# Reshaping a minibinder against a DUF3221 domain-containing protein

The target is a DUF3221 domain-containing protein from bacteria.

Target sequence: MIPVFALCLLAACSARKEATRPLTPGVEVVQCTLASNREFVGVLFRTTGPERYDPERMEAYLIDEATGEKYPVVRLQRIGRIAEFTTPGEKGVHHVMFRNREGKLKVGSYVTVVIGPGRQERVLIGE

Starting minibinder, the first parent: SMEELLEEMEEIAEETAEEMHRKGRSLNENLDEFYARVAERLRREMPGYSEEAIEFAVEYLRKELESYMN

This is the structural model for those sequences.
């Protein structure tokens, strides 16, 4: 007799999709373009919610919507320290770069842009 | 790698901003000098990188810093 009960423990529910956070409030993508001979993807975006953009600490990446591959931010670790020597203005449009490994993202690719708690799906890469 | 270049660029930029501050030079009023000095040091200290890579690094710094000031 084989105990059937032991076979039921393998159903770890790890297939739960990552929760897609709402795109508002916080981040609105203004422009998404290839840069530096397709080595990078540059994103201009606005912050519209209560959270401040913090380039030293925020997680950021693109998701290629065709493949699910993630493309990491080119992180500026000290930008906040450097900015302390400036007179801050109103928050406006920000710019961030993502490494386009092997040039896989092209003009016409759709990406999900994730920046901290904000995300925007269906972002078209332009010229 | 570009990550190494950006790390060095940021270190140089922080040092340059501190130096200009110590000399009583407002960064906001002397931005062109600031970026030029960062670029010059980067070329001198990182000679293995192309001019295109150095220009990219300084332009990224400019865009990010300008968004703080706007």
């Amino acid at each position: 007799m084989i105990p059937v009960f032991a076979l039921c423990l393998l159903a770890a529910c790890s297939a739960r999709k990552e929760a897609t956070r709402p795109l508002t409030p916080g981040v609105e993508v203004v422009q998404c373009t290839l840069a530096s001979n397709r080595e990078f993807v540059g994103v201009l975006f606005r912050t519209t919610g209560p959270e401040r953009y913090d380039p030293e600490r925020m997680e950021a990446y693109l998701i290629d919507e065709a493949t699910g591959e993630k493309y990491p931010v080119v992180r500026l670790q000290r930008i906040g320290r450097i900015a302390e020597f400036t007179t801050p203005g109103e928050k406006g449009v920000h710019h961030v770069m993502f490494r386009n490994r092997e040039g896989k993202l092209k003009v016409g690719s759709y990406v999900t842009v994730v920046i901290g708690p904000g995300r925007q799906e269906r972002v078209l890469i332009g010229e | 790698s570009m990550e190494e270049l950006l790390e060095e660029m940021e270190e140089i930029a922080e040092e340059t901003a501190e130096e200009m501050h110590r000399k009583g030079r407002s960064l906001n009023e002397n931005l062109d000098e600031f970026y030029a000095r960062v670029a010059e040091r980067l070329r001198r200290e990182m000679p293995g990188y192309s001019e295109e890579a150095i220009e990219f690094a300084v332009e990224y710094l400019r865009k990010e810093l300008e968004s703080y000031m706007n």

Every structure and every binding outcome below is computed; none has been measured in a laboratory.

## E18K and E64D

The first mutant carries two changes. In the parent, the binder's E18, on helix 1, rests against the target's F85. E64, on helix 3, touches the target's L76 and I79. E18K reverses a charge; E64D shortens an acid.

Binding to the target is what we assess, and this mutant is predicted to bind about as strongly as the parent, which stays in place. K18 still lies against F85, and D64 keeps both its neighbors while adding a hydrogen bond to the target's H95. The contact with F85 probably doesn't depend on the charge at position 18.

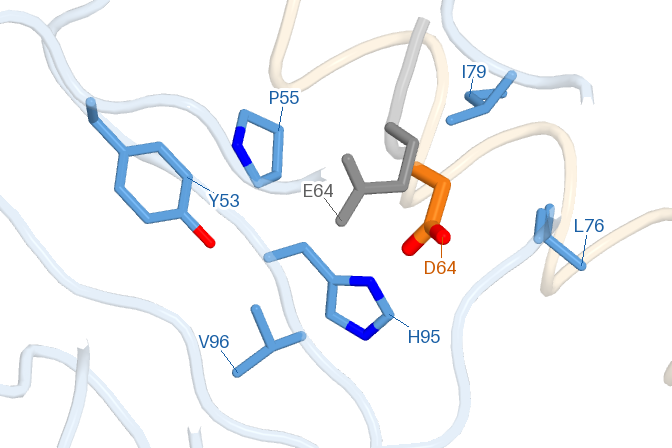
E64D on the binder (old side chain gray, new one orange), with the target's L76, I79 and H95 among the residues in blue. These views use one predicted model apiece and draw its polar contacts as dashes; the text counts only contacts that most of the models share.

## E10F and E11L

These neighbors sit on helix 1. The parent's E10 lies along the target's L76, Q77 and R78, and its side chain hydrogen-bonds to the backbone of Q77, R78 and I79. E11 makes only marginal contact with R78. Both acids become large hydrophobic residues.

The affinity conferred by the pair is predicted to trail the parent's by a wide margin, so neither change is kept. The model no longer places the binder with confidence, leaving no new contacts to read. Losing two negative charges beside the target's R78 may contribute, but the bulk arrives at the same time, and the two positions can't be separated.

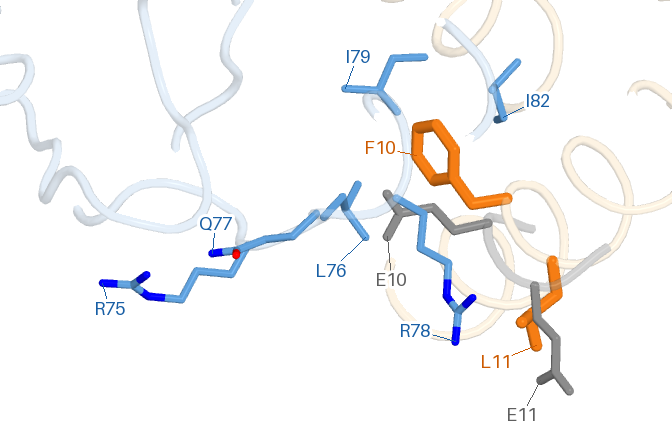
E10F and E11L on the binder, near the target's L76, Q77, R78 and I79.

## L65Q

L65 is a helix 3 residue that nestles among the target's I79, I82, A83 and T86. Glutamine is similar in length but polar.

L65Q is predicted to weaken binding to the target, and the parent stands. Q65 keeps only I82 from the old set. Elsewhere, the binder's Y68 loses its backbone hydrogen bond with the target's G89, and M69 leaves T86. A polar amide is probably a poor match for this largely hydrophobic surface.

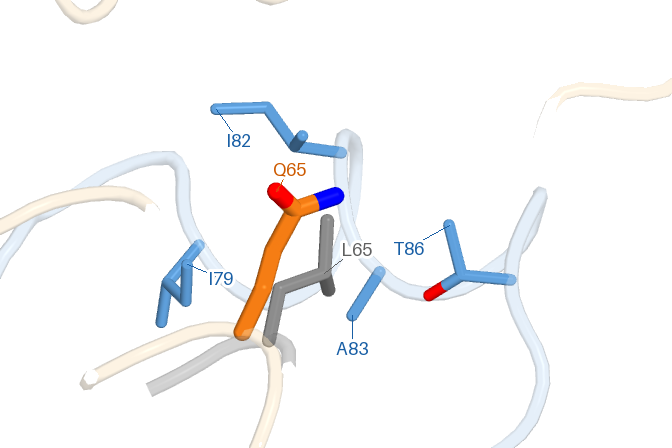
L65Q on the binder, with the target's I79, I82, A83 and T86.

## E10D

Position 10 returns with a gentler change: aspartate keeps the negative charge of E10 but is one carbon shorter. E10 still touches L76, Q77 and R78 in the parent and hydrogen-bonds to the backbone of Q77, R78 and I79.

It is binding to the target that we assess here, and the mutant is predicted to bind about as strongly as the parent, which is retained. D10 holds the same three neighbors and loses only the hydrogen bond to I79. The shorter side chain plausibly explains that loss, which seems to cost little.

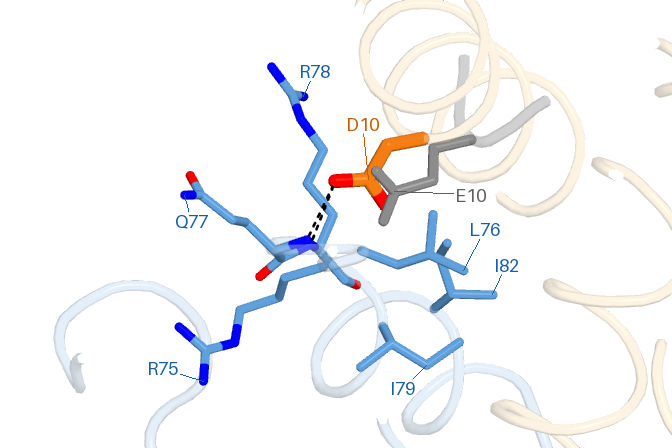
E10D on the binder, beside the target's L76, Q77, R78 and I79.

## E14D and L65M

On helix 1, the parent's E14 forms a salt bridge with the target's R78 and touches R81. L65 is back in its setting of I79, I82, A83 and T86. One change shortens an acid; the other swaps leucine for a more flexible hydrophobic residue.

The affinity conferred by E14D and L65M together is predicted to fall far below the parent's, and both are dropped. The predicted placement is unreliable, so the contacts can't explain the result. Aspartate may reach the arginines less well, but nothing here isolates it from L65M.

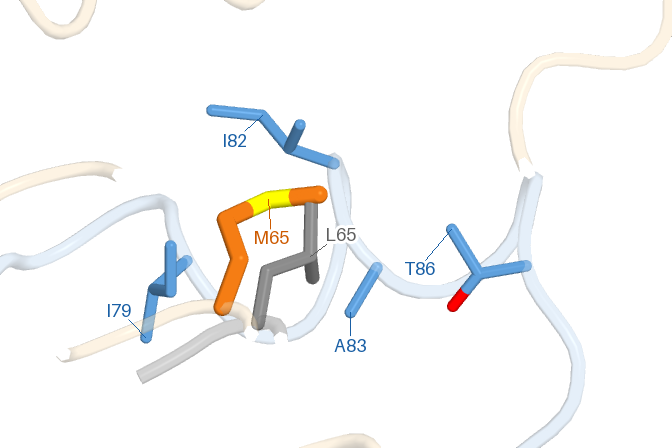
L65M on the binder, with the target's I79, I82, A83 and T86.

## A13L

A13 faces the target's I82 from helix 1. Leucine offers more hydrophobic surface but needs more room.

A13L is predicted to weaken binding to the target, and alanine stays. L13 makes only glancing contact with I82. The binder's E11 gains a salt bridge with R78, and F34 reaches I82, while N28 loses its contact with T87. The likeliest reason is size: the larger side chain seems not to fit the space that alanine occupies.

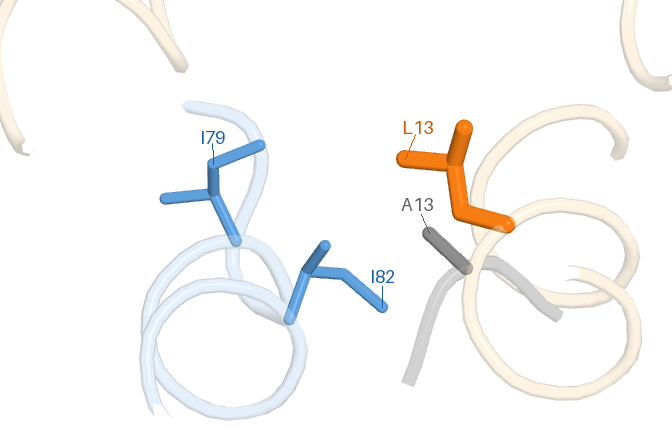
A13L on the binder, near the target's I79 and I82.

## N28I and E64D

N28 lies in the loop after helix 1. It touches the target's T86 and T87, and its side chain hydrogen-bonds to the backbone of T87. Isoleucine can't make that bond through its side chain. E64D, seen earlier, accompanies it; the parent's E64 touches L76 and I79.

Assessed for binding to the target, the mutant is predicted to bind far more weakly than the parent, which remains. No trustworthy placement is available. Since E64D held level alongside E18K, suspicion falls on N28I and its lost polarity, though this pairing doesn't prove it.

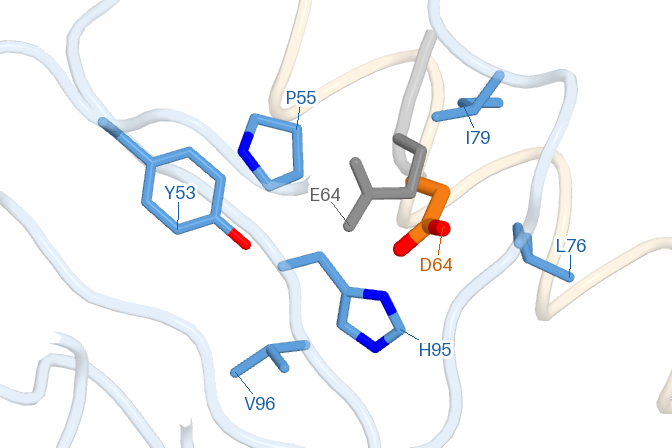
E64D on the binder, with the target's L76, I79 and H95 among the residues drawn.

## M69T

M69, near the end of helix 3, touches the target's T86. Threonine is smaller and more polar.

The affinity conferred by M69T is predicted to be about equal to the parent's, so methionine stays. T69 has only slight contact with the target's R52, P88, G89 and K91. Meanwhile, the binder's N28 gains a hydrogen bond to T87, and Y68 reaches G80. This edge position probably tolerates a change in size and polarity.

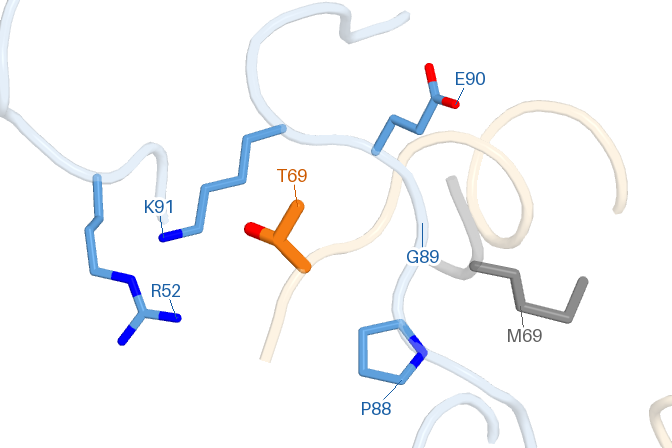
M69T, with the old binder laid onto the new pose, near the target's R52, P88, G89 and K91.

## E11D

E11 on helix 1 has only a marginal contact with the target's R78. Aspartate preserves the charge on a shorter side chain.

E11D is predicted to leave binding to the target about unchanged, and E11 remains in the parent. D11 now forms a salt bridge with R78, and the backbone of the binder's E7 hydrogen-bonds to R78, while E10 loses Q77. Opposite charges explain the new salt bridge, but it brings no clear predicted gain.

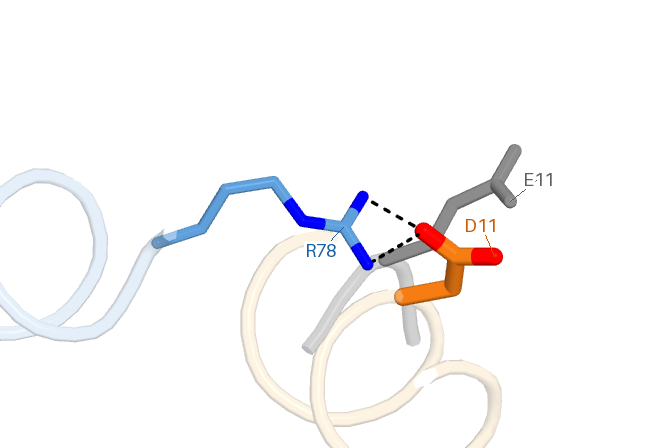
E11D on the binder, facing the target's R78.

## F56E

F56, on helix 3, lies against the target's S36, F40 and M97. Glutamate replaces its aromatic ring with a negative charge.

We again assess binding to the target: the mutant is predicted to bind far more weakly than the parent, and F56 stays. The model gives no dependable placement. A charge is probably badly suited to a site lined by F40 and M97, both hydrophobic.

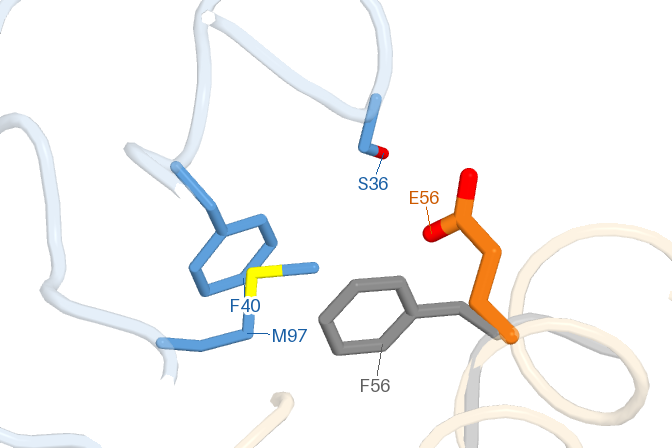
F56E, laid onto the earlier design's pose, with the target's S36, F40 and M97.

## N28Q and A53S

N28 still touches T86 and T87 and hydrogen-bonds to the backbone of T87. Glutamine keeps the amide and lengthens the side chain. A53, on helix 3, has no steady contact with the target; serine adds a small polar group.

The affinity conferred by this pair is predicted to exceed the parent's. Both changes carry forward, giving a new parent. Q28 keeps the hydrogen bond to T87's backbone and its contact with T87. The binder's Y68 gains G80, while A13 loses I82. Retaining an amide at 28 probably helps preserve the bond, but the gain can't be assigned to either change.

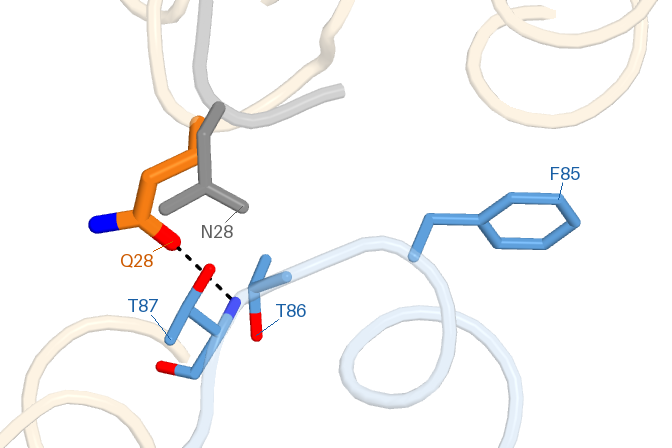
N28Q on the binder, with the target's F85, T86 and T87.

## E10A

In the new parent, E10 touches L76, Q77 and R78 and hydrogen-bonds to the backbone of Q77 and R78. Alanine removes both the charge and most of the side chain.

E10A is predicted to strengthen binding to the target, and it joins the parent. A10 still meets L76 and R78. The hydrogen bonds disappear, yet the binder's E14 gains contacts with R78 and I82, and Y60 gains I79. A small, uncharged residue may simply suit this spot better, though the contacts don't settle why.

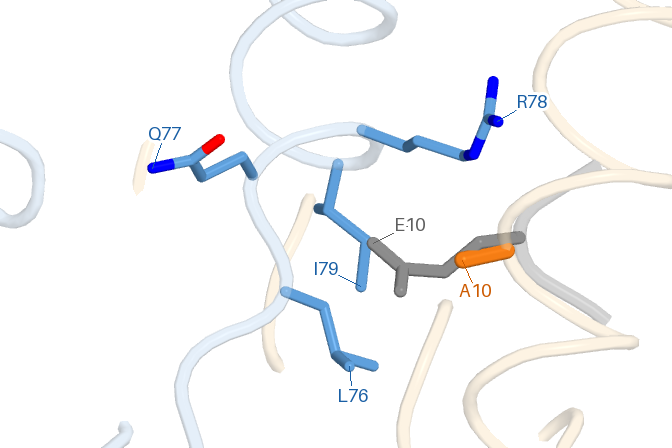
E10A on the binder, near the target's L76, Q77, R78 and I79.

## L27F and E64Q

L27, in the loop, touches the target's F85 and T86. On helix 3, E64 touches I79 and hydrogen-bonds to H95. L27F introduces a bulky ring; E64Q removes a charge.

Binding to the target is assessed once more, and this mutant is predicted to bind far more weakly than the parent, which is unchanged. F27 keeps T86 but trades F85 for I82, and the binder's A17 and E18 also lose F85. Q64 keeps I79 and bonds to H95's backbone. The ring's size may disturb the surroundings of F85, but the two changes aren't separated.

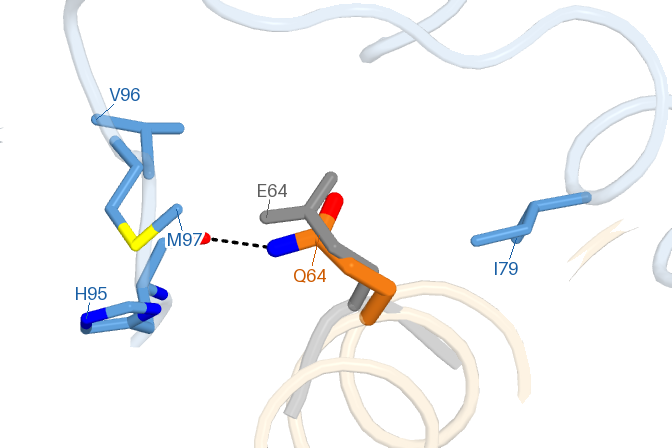
E64Q on the binder, with the target's I79 and H95 among the residues drawn.

## E18R

E18 rests against the target's F85. Arginine reverses its charge and extends its reach.

The affinity conferred by E18R is predicted to be about equal to the parent's, so E18 stays. R18 keeps F85 but lies near the target's R81, which is also positive. The binder's N70 loses a backbone hydrogen bond with K91. The retained contact with F85 may offset the unfavorable pairing of charges.

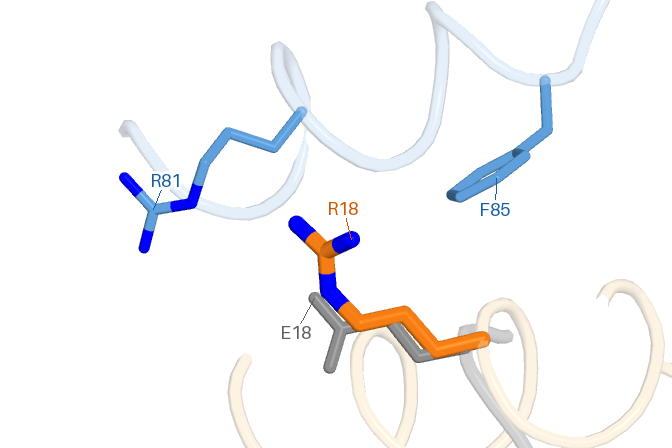
E18R on the binder, near the target's R81 and F85.

## A10I

The parent's A10 touches L76 and R78. Isoleucine is larger and also hydrophobic.

A10I is predicted to weaken binding to the target greatly, and alanine is kept. I10 holds L76 and R78 and even adds I82. However, the binder's E11 loses R78, while Y60 and L61 lose I79. The added bulk probably disturbs its neighbors more than the extra contact helps.

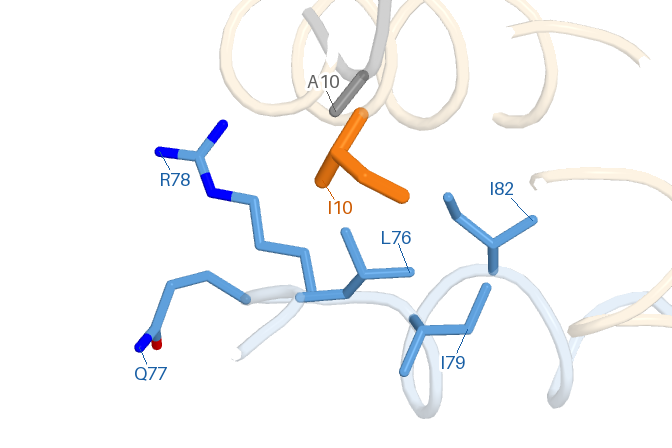
A10I on the binder, with the target's L76, R78 and I82 among the residues drawn.

## E11A

E11 touches R78 in the current parent. Alanine removes the negative charge and shortens the side chain.

On assessment of binding to the target, the mutant is predicted to bind more strongly than the parent, and E11A is carried forward. A11 still touches R78, while N70 loses its backbone hydrogen bond with K91. The contacts don't explain the gain; they suggest only that a charge here isn't essential.

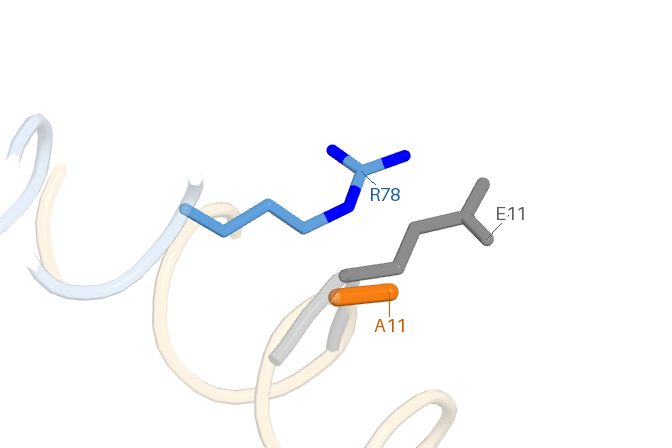
E11A on the binder, beside the target's R78.

## F56Y

The parent's F56 touches the target's A35, S36, F40 and M97. Tyrosine keeps the aromatic ring and adds a hydroxyl.

The affinity conferred by F56Y is predicted to trail the parent's by a wide margin, and phenylalanine stays. Again, the placement is too uncertain to interpret contact by contact. The added polar group is probably unwelcome at this mostly hydrophobic site.

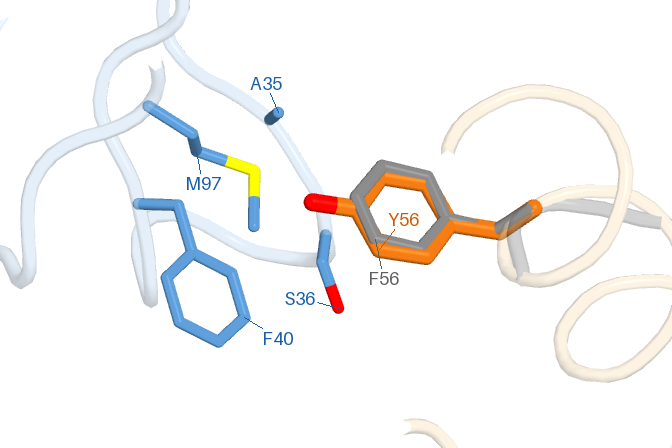
F56Y, laid onto the earlier design's pose, with the target's A35, S36, F40 and M97.

## L65F

L65 touches I82 and A83 in the parent. Phenylalanine remains hydrophobic but is bulkier.

L65F is predicted to weaken binding to the target greatly, so leucine stays. F65 keeps I82 and A83 and adds T86, so lost contact isn't the explanation. The ring's extra size may strain the fit.

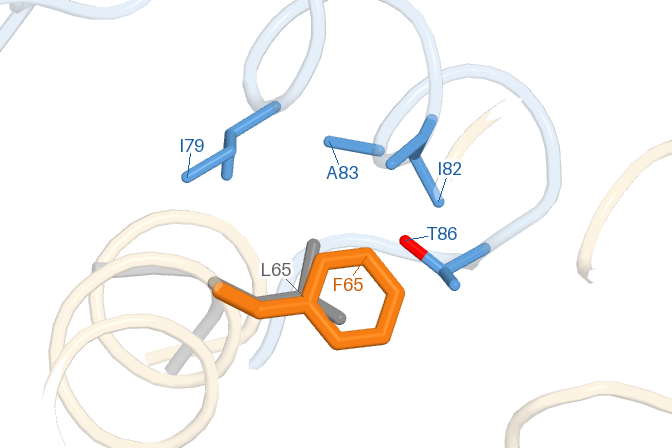
L65F on the binder, with the target's I79, I82, A83 and T86.

## The final design

The last parent is the overall best. It carries E10A, E11A, N28Q and A53S, and is predicted to bind far more strongly than the starting design.

Final sequence: SMEELLEEMAAIAEETAEEMHRKGRSLQENLDEFYARVAERLRREMPGYSEESIEFAVEYLRKELESYMN

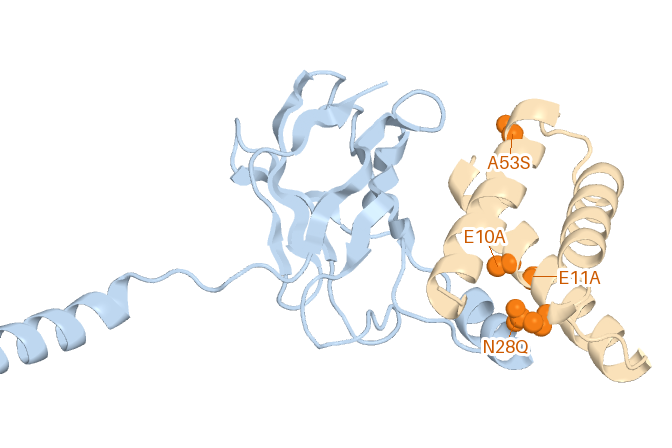
The whole final complex, target pale blue and binder pale orange, with the changed side chains as orange spheres.

## What this target wants from a binder

The predictions favor a hydrophobic helix 3 anchored by F56 and L65. F56 meets A35, S36, F40 and M97, and neither a charge nor a tyrosine hydroxyl is tolerated there. L65 meets I82 and A83; glutamine and phenylalanine both lose ground, while methionine was tried only alongside E14D.

On helix 1, the predictions favor small residues facing L76, R78 and I82. Alanine does well at 10 and 11, and leucine does poorly at 13. Aspartate at 10 or 11 merely holds level, and isoleucine at 10 is costly. E14 pairs with R78 and R81 in the final model, so keeping its acid is sensible, though its own contribution remains untested.

In the loop, a side-chain amide at 28 can bond to T87's backbone. Glutamine is a reasonable choice, with the caution that it arrived with A53S. Positions 18 and 69 appear more forgiving. Above all, avoid adding bulk just to gain contacts: A10I and L65F both touch more of the target, yet both are predicted to bind far more weakly.